The target is a virion structural protein from an unclassified Caudoviricetes phage: MSQREHIIEIMKTWATTNKCPPEEMALGHLSAMVIYNLRKEVNTIDIFLTPAQYNRWIEAGNEETEDDQGKFIVFYDFTRLRKMTKEQQGQLVNSYEVQVLHPLHLKETFEALEKIESRDPKVRAKDHRAVQDLDVFLRRYW

The starting design is a 63-residue minibinder: PLFFFFKSPFKDRRASLLLQPLFLRLYAAARAASGGGGGEPSEATARRLQRAAVREVRRRERQ

Folding the sequences together gives this model.
Amino acid sequence: MSQREHIIEIMKTWATTNKCPPEEMALGHLSAMVIYNLRKEVNTIDIFLTPAQYNRWIEAGNEETEDDQGKFIVFYDFTRLRKMTKEQQGQLVNSYEVQVLHPLHLKETFEALEKIESRDPKVRAKDHRAVQDLDVFLRRYW
Amino acid sequence: PLFFFFKSPFKDRRASLLLQPLFLRLYAAARAASGGGGGEPSEATARRLQRAAVREVRRRERQ
């Protein structure tokens, strides 16, 4: 089973277990790039939730932490729960086996990350390559 | 929603990716067996299910 297939299984199992409607969740960041076949592997899974679903976790007392991409809740070690913006929620892609953030919004995320001057230059170079891959993808298929 | 902060004992990414869905399935089954009425599995039960999921991943790795 490919890592793409494992990520899809995790997404679906997570939705069922946590009683989250599939239409209120989407894979984002590097895990979304795996769904789009722009990347083979990831170390973390980013599940973006509508504000309503994300707030359930906050109201239940879960603690937020923060990285260069923003705030998130750690779930089960390598899964991160993040809140969708209005813009992200308005353009979710549902033509794959699971919902994913739009490639344009993924590109915007990596563009913002590569501009952070305090961020490791080697990591920023990887962000730039992600922007390039998403540009090609958007031109070819969108 | 789950409030537990479990860490995977596996350094191998593939094993860790197998672990989460196995645990989540066991957790969902335990919730269903309790009849649903505010019957979230206890932390002790969740840890037992985590250990069972880890044992299953290790069993598959030995084969």
């Amino acid at each position: 089973m490919s890592q793409r297939e494992h990520i899809i299984e995790i997404m679906k199992t997570w939705a069922t277990t946590n009683k989250c409607p599939p239409e209120e969740m989407a894979l984002g960041h590097l895990s979304a790039m795996v769904i789009y076949n722009l990347r083979k592997e990831v170390n973390t899974i980013d599940i973006f939730l509508t504000p309503a679903q994300y707030n359930r976790w906050i109201e239940a007392g879960n603690e937020e932490t923060e990285d260069d991409q923003g705030k998130f809740i750690v779930f089960y070690d390598f899964t991160r729960l993040r809140k969708m913006t209005k813009e992200q929620q308005g353009q979710l892609v549902n033509s794959y086996e699971v919902q994913v953030l739009h490639p344009l919004h993924l590109k915007e995320t990596f563009e913002a990350l590569e501009k952070i001057e305090s961020r490791d230059p080697k990591v920023r170079a990887k962000d730039h390559r992600a922007v390039q891959d998403l540009d090609v993808f958007l031109r070819r298929y969108w | 929603p789950l409030f537990f902060f479990f860490k995977s004992p596996f350094k191998d990414r593939r094993a860790s990716l197998l672990l989460q869905p196995l645990f989540l399935r066991l957790y969902a089954a335990a919730r269903a067996a309790s009849g649903g009425g505010g019957g979230e599995p206890s932390e002790a039960t969740a840890r037992r299910l985590q250990r069972a999921a880890v044992r299953e991943v290790r069993r598959r790795e030995r084969q």

The site includes a helical face of the target running from Gln3 to Thr17, a patch around Val42 and Ile45, and the strands and loop from Val74 to Thr79, with Trp57 and Asn62 nearby. Every structure and binding outcome here is computed rather than measured. Each mutant is compared with the baseline, meaning the best design so far.

## Mutant 1: L17F

Leu17 sits in the binder's first helix. The starting design has no reliable docking, so its contacts are unknown. The predicted outcome of L17F is a more stable complex, and it becomes the baseline.

Phe17 nestles among target Gln3, His6, Ile7, Ile10, Val42, Ile45 and Phe78. The larger, flat ring probably fills this mostly hydrophobic pocket well enough to anchor the helix.

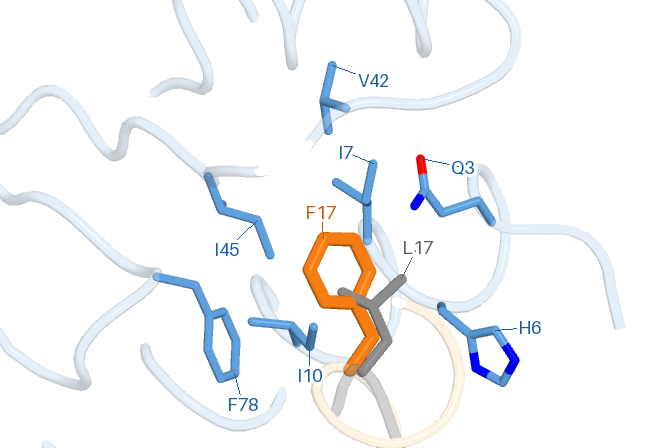
L17F, with the old side chain gray, the new one orange and target residues, including Ile7, Ile10 and Phe78, blue. Dashes in these pictures mark polar contacts in a single prediction; some don't hold up in repeat predictions, and the text doesn't count them.

## Mutant 2: R31K

Binder Arg31, late in the first helix, hydrogen-bonds to the backbone of target Thr17. With R31K, predicted binding goes down. No dependable pose remains, perhaps because lysine lacks arginine's reach and spread of hydrogen-bond donors.

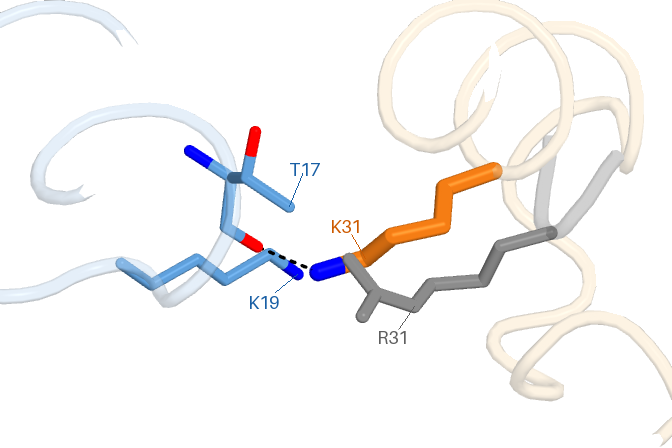
R31K beside target Thr17 and Lys19.

## Mutant 3: L24V, R25F, A28M

On the first helix, Leu24 rests against target Thr13, Trp14, Thr17 and Phe75, Arg25 pairs with target Glu9, and Ala28 grazes Thr17. In the model, this variant looks like a far worse binder than the baseline.

It has no convincing placement. A shorter side chain at 24 and a lost salt bridge are plausible causes, but neither is isolated.

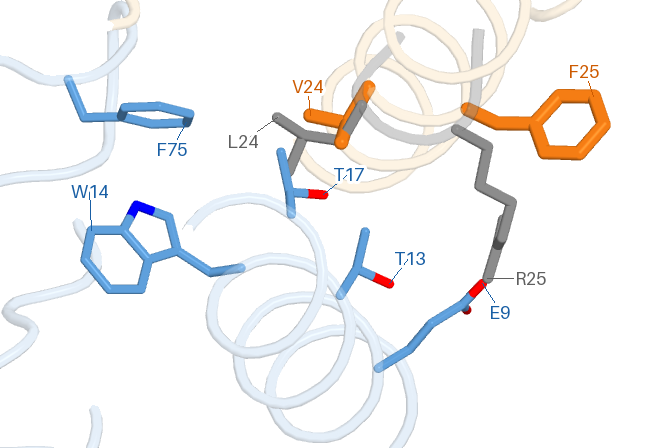
L24V and R25F with target Glu9, Thr13, Trp14 and Phe75.

## Mutant 4: F5Y, F6V, R25L

In the binder's opening loop, Phe5 touches target Val74, while Phe6 lies on Tyr76 and shares a backbone hydrogen bond with Asp77. Binder Arg25 holds the Glu9 salt bridge. On this prediction, the swaps would make binding weaker.

Tyr5 adds a hydrogen bond to Asp77, Val6 loses the backbone one, and Leu25 trades the salt bridge for contact with target Thr13. The losses seem to outweigh the gains.

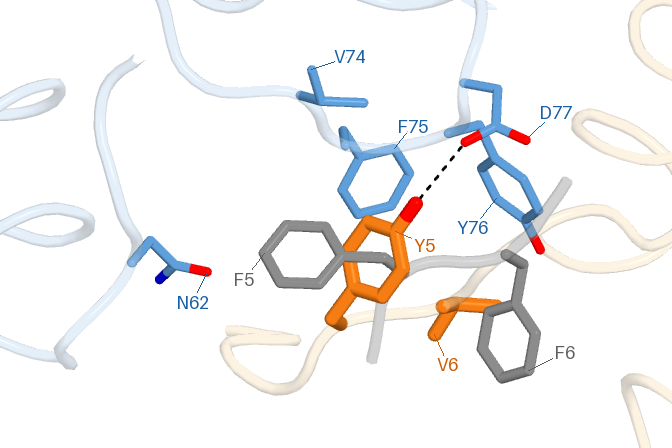
F5Y and F6V near target Val74, Tyr76 and Asp77.

## Mutant 5: F4Y

Phe4, in the same loop, only brushes target Phe75. According to the prediction, F4Y binds about as well as the baseline, and it is not kept.

Tyr4 skims target Asn62, Val74 and Tyr76, while binder Leu2 and Phe5 lose their packing. These contacts apparently contribute little.

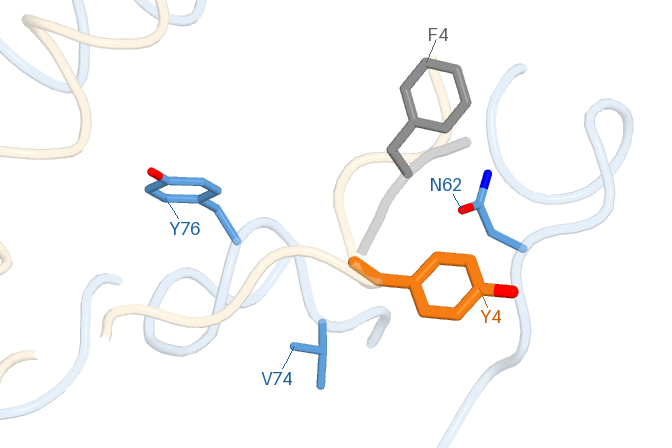
F4Y near target Asn62, Val74 and Tyr76, with the old binder laid onto the new pose.

## Mutant 6: K7Y, F17L, L24H

Binder Lys7 leans on target Asp77 from the loop, Phe17 fills the pocket, and Leu24 covers the patch around target Trp14. The computed outcome is a strongly destabilized complex.

The pose becomes uncertain. Undoing L17F is the natural suspect, given the first mutant, though the other swaps may contribute.

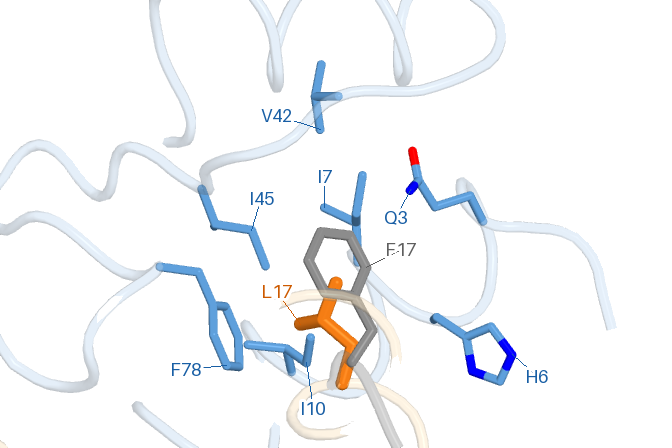
F17L laid onto the earlier pose, among target Ile7, Ile10, Ile45 and Phe78.

## Mutant 7: S8H, R13F, F23K

The backbone of binder Ser8 bonds to target Asp77. In the first helix, Arg13 bonds to target Asn43 and Phe23 sits against Tyr76. Here predicted binding goes down sharply.

No reliable docking survives. Removing a polar contact and putting a charge in place of an aromatic ring could both hurt.

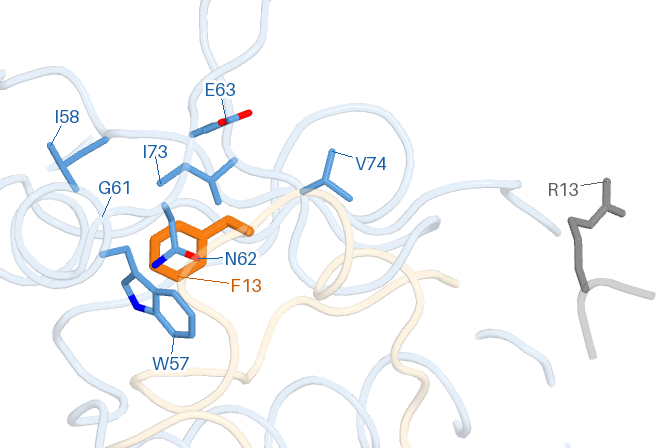
R13F laid onto the earlier pose, with target Trp57, Asn62 and Val74.

## Mutant 8: P21I

Pro21, midway along the first helix, touches target Glu9, Ile10 and Thr13. The modelled P21I variant looks like a better binder than the baseline and replaces it.

Ile21 keeps Glu9 and Ile10 and reaches His6 instead of Thr13, although binder Phe17, Leu18 and Gln20 each shed a contact. A better fit against His6 may explain the gain, along with the helical backbone hydrogen bond that proline cannot donate.

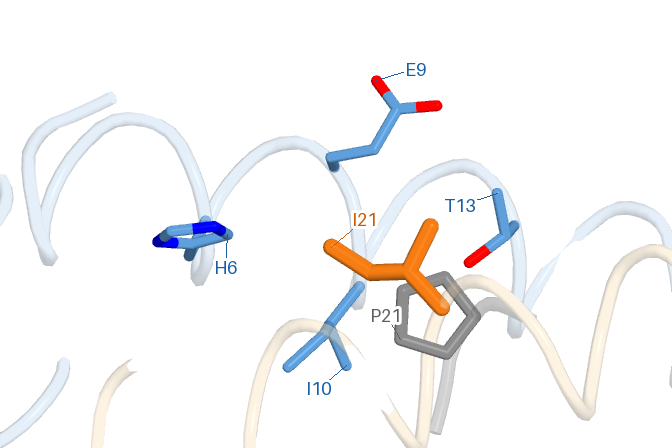
P21I against target His6, Glu9, Ile10 and Thr13.

## Mutant 9: L18I

Binder Leu18, next to the anchor, just reaches target His6. On this prediction, L18I would make binding essentially no different, so leucine stays. Ile18 packs more fully against His6, to no evident benefit.

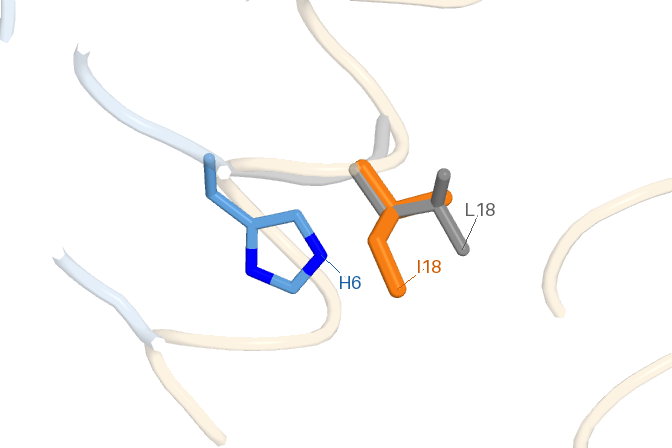
L18I beside target His6.

## Mutant 10: A28M

Binder Ala28 now rests on target Thr17. A28M leaves the predicted stability about unchanged and is dropped.

Met28 spans target Thr16 and Thr17, and binder Phe17 regains Val42. However, binder Leu24 loses its backbone bond to Thr17 and Pro1 leaves target Ala60, so the effects may cancel.

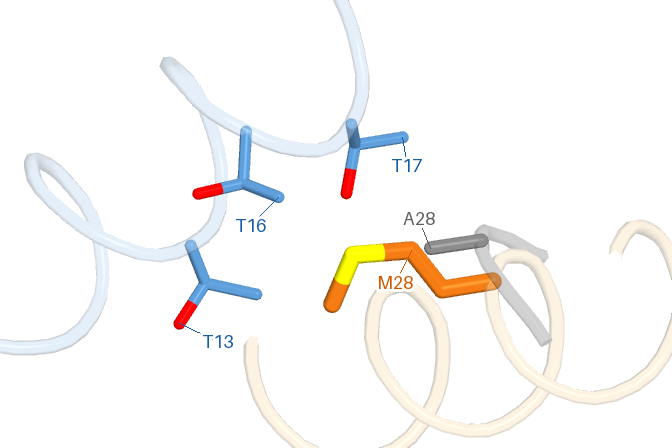
A28M with target Thr13, Thr16 and Thr17.

## Mutant 11: L19R

Leu19, on the first helix, makes glancing contact with target Tyr76. With L19R, predicted binding drops steeply.

Arg19 packs against Tyr76 and forms a salt bridge with Asp77, while binder Lys7 loses Asp77 and Pro1 loses Ala60. The contacts do not explain so large a fall, though arginine may disturb the loop's hold on Asp77.

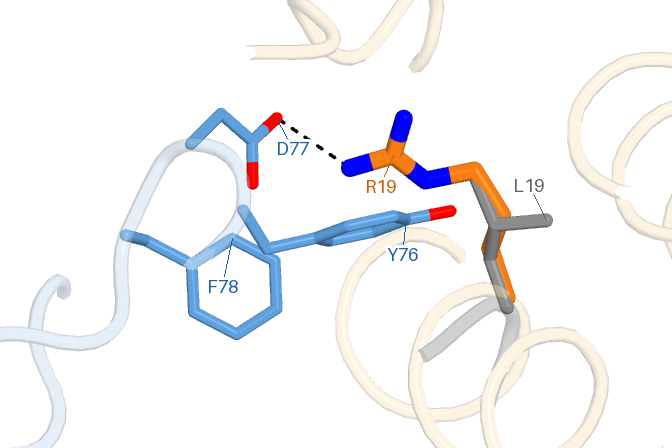
L19R near target Tyr76, Asp77 and Phe78.

## Mutant 12: R14Q

Arg14, early in the first helix, hydrogen-bonds to the backbone of target Met1. According to the prediction, R14Q binds better than the baseline, and it is carried forward.

Gln14 instead lies against target Gln3 and His6. A shorter, neutral side chain on the helix surface may be worth more than a bond to a potentially mobile chain end.

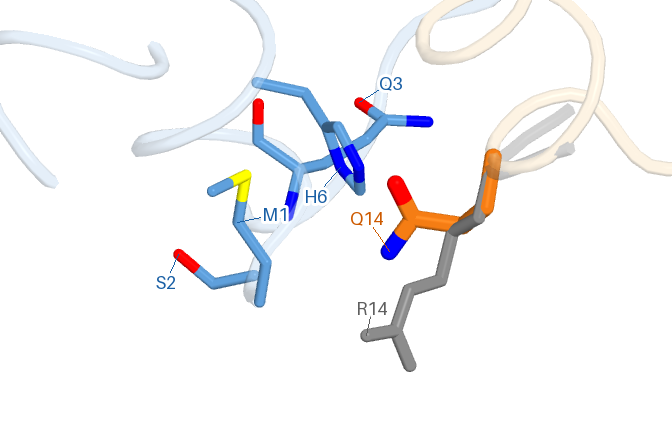
R14Q with target Met1, Ser2, Gln3 and His6.

## Mutant 13: L24Q, A28T, G37A

Binder Leu24 contacts target Thr13, Trp14, Thr17 and Phe75, Ala28 grazes Thr17, and loop residue Gly37 has no consistent partner. The predicted outcome is a stabilized complex, and all three swaps join the baseline.

Gln24 gives up Phe75, keeps the other contacts, and adds hydrogen bonds to Thr13 and the Ile10 backbone. Thr28 bonds to Thr17, while Ala37 still lacks a partner. Polar groups probably suit this threonine-rich face, though no single swap can take the credit.

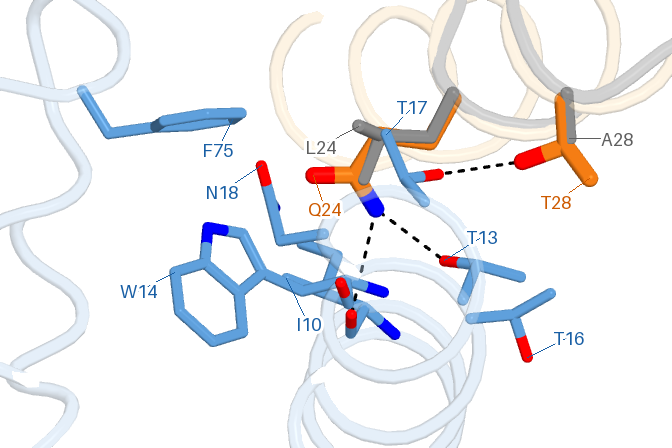
L24Q and A28T facing target Ile10, Thr13, Trp14 and Thr17.

## Mutant 14: R13K

Binder Arg13 lies against target Asn43 and bonds to its backbone. With R13K, predicted binding stays roughly put, and arginine is retained.

Lys13 keeps the packing without the bond, and binder Gln14 loses target Gln3. That hydrogen bond seems dispensable.

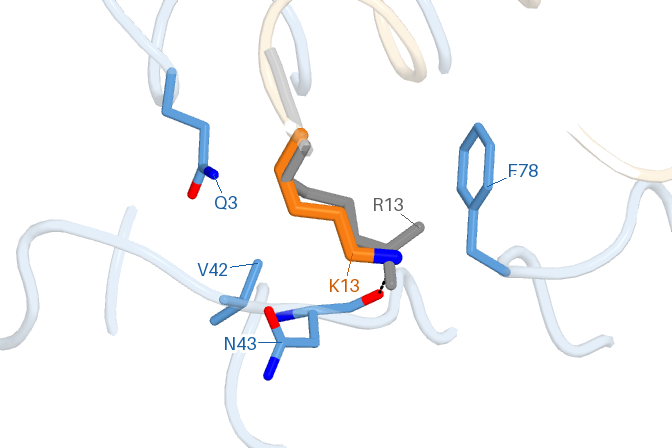
R13K near target Gln3, Val42 and Asn43.

## Mutant 15: F17Y, I21L, Q50E

Binder Phe17 occupies the pocket, Ile21 touches target His6, Glu9 and Ile10, and Gln50 bonds to target Tyr76 from the second helix. This variant looks like a much poorer binder in the model.

Tyr17 bonds to the Val42 backbone, Leu21 shifts from His6 to Thr13, and Glu50 keeps its bond. Binder Tyr27 loses target Thr17. Burying a hydroxyl or leaving His6 could be costly, but the effects cannot be separated.

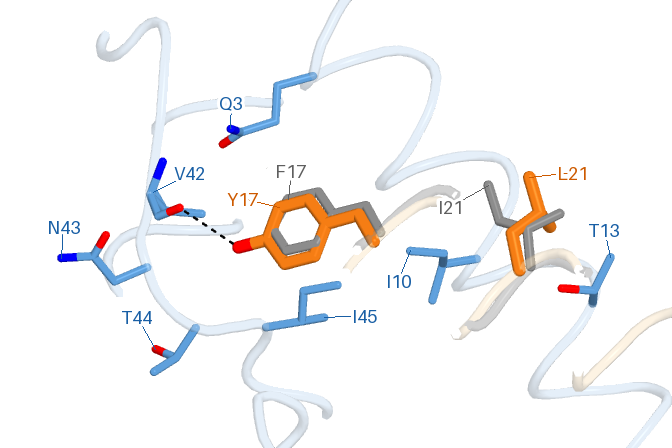
F17Y and I21L with target Ile10, Thr13, Val42 and Ile45.

## Mutant 16: I21F

Binder Ile21 fits against target His6, Glu9 and Ile10. On this prediction, I21F would make binding far weaker.

Phe21 touches only Glu9 and Thr13. Binder Gln14 gains contacts, but Arg25 loses its salt bridge and Phe6 its backbone bond to Asp77. The ring is probably too bulky and shifts the binder.

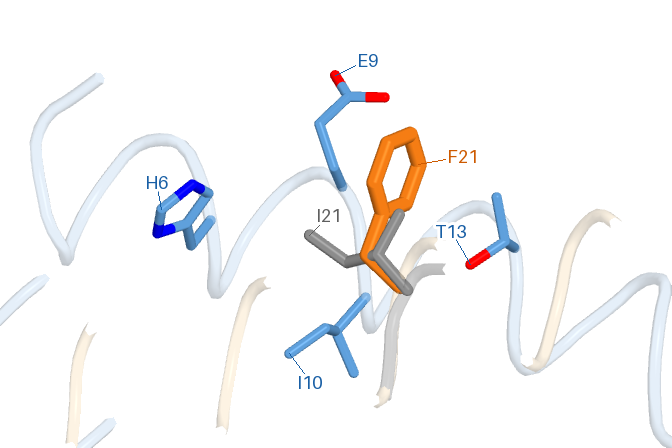
I21F beside target His6, Glu9, Ile10 and Thr13.

## Mutant 17: Q14I, F17M, Q20Y

Binder Gln14 touches target Gln3 and Phe17 fills the pocket. A turn further on, Gln20 contacts target Ile10, Tyr76 and Phe78 and bonds to Thr79. According to the prediction, the variant binds far worse than the baseline.

The pose changes. Ile14 takes over part of the pocket, Met17 moves toward Tyr76 and Thr79, and Tyr20 lacks the Thr79 bond. Together the swaps appear to unseat the helix.

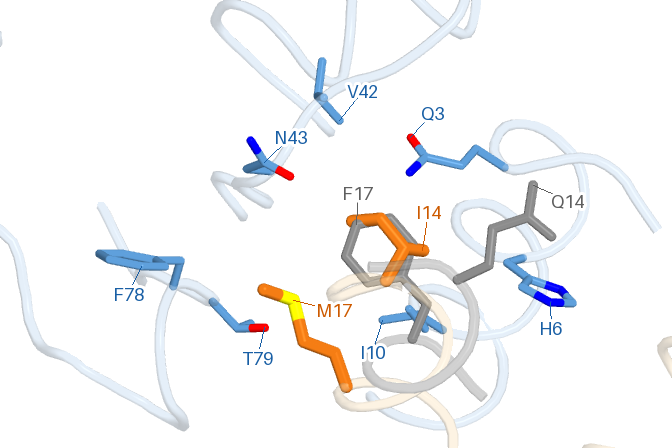
F17M and Q14I among target Gln3, His6, Val42 and Phe78.

## Mutant 18: S8D, Q20L, R25V

Binder Ser8, Gln20 and Arg25 make polar links to target Asp77, Thr79 and Glu9, respectively. The computed outcome is a much less stable complex.

There is no trustworthy pose to inspect. Asp8 may repel Asp77, and leucine and valine cannot replace the polar side-chain bonds.

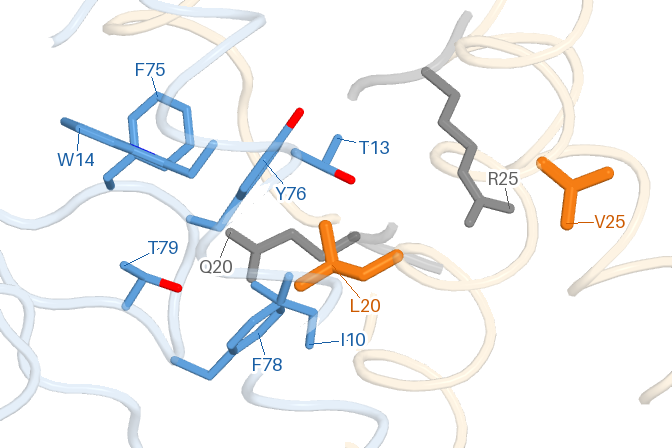
Q20L and R25V with target Ile10, Thr13, Tyr76 and Thr79.

## Mutant 19: F3Y

Phe3, in the opening loop, lies against target Trp57 and Phe75. With F3Y, predicted binding holds about level, and the baseline stands.

Tyr3 merely brushes target Asn62, binder Pro1 loses its bond there, and Gln50 gains packing on Tyr76. This end of the loop seems adaptable.

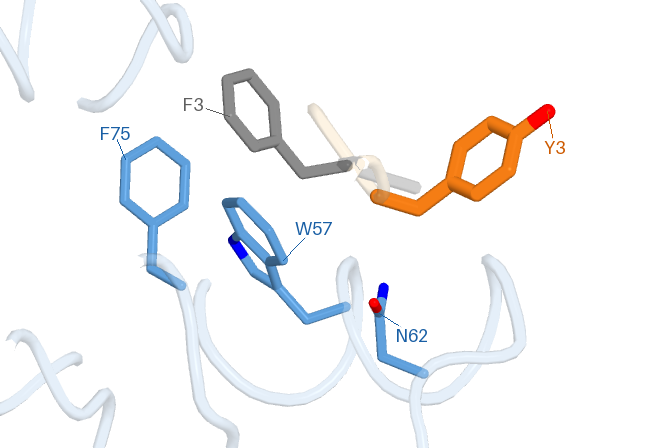
F3Y near target Trp57, Asn62 and Phe75.

## What this target wants

The best design carries R14Q, L17F, P21I, L24Q, A28T and G37A and is predicted to bind far better than the start: PLFFFFKSPFKDRQASFLLQILFQRLYTAARAASGGAGGEPSEATARRLQRAAVREVRRRERQ

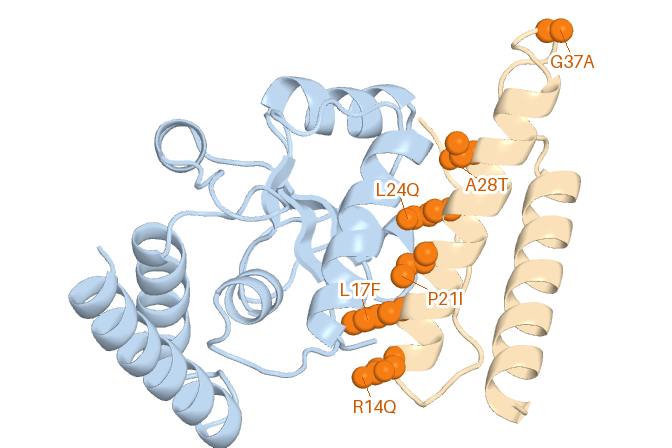
The final complex, with the target pale blue, the binder pale orange and changed side chains as orange spheres.

The predictions favor a binder helix with Phe17 in the hydrophobic pocket and Ile21 against target His6 and Ile10. Around that core they favor polar side chains: neutral Gln14, Gln20 bonded to target Thr79, Gln24 and Thr28 along the threonines, Arg25 at target Glu9, and Arg31 reaching the target backbone. Support for positions 20, 24, 25 and threonine at 28 comes only from combined swaps. The binder's loop adds backbone bonds from Phe6 and Ser8 to target Asp77.

Binder positions 3, 4, 13 and 18 tolerate the conservative swaps tried. The models argue against leucine at 17, phenylalanine or proline at 21, arginine at 19, lysine at 31, and removing several polar links at once.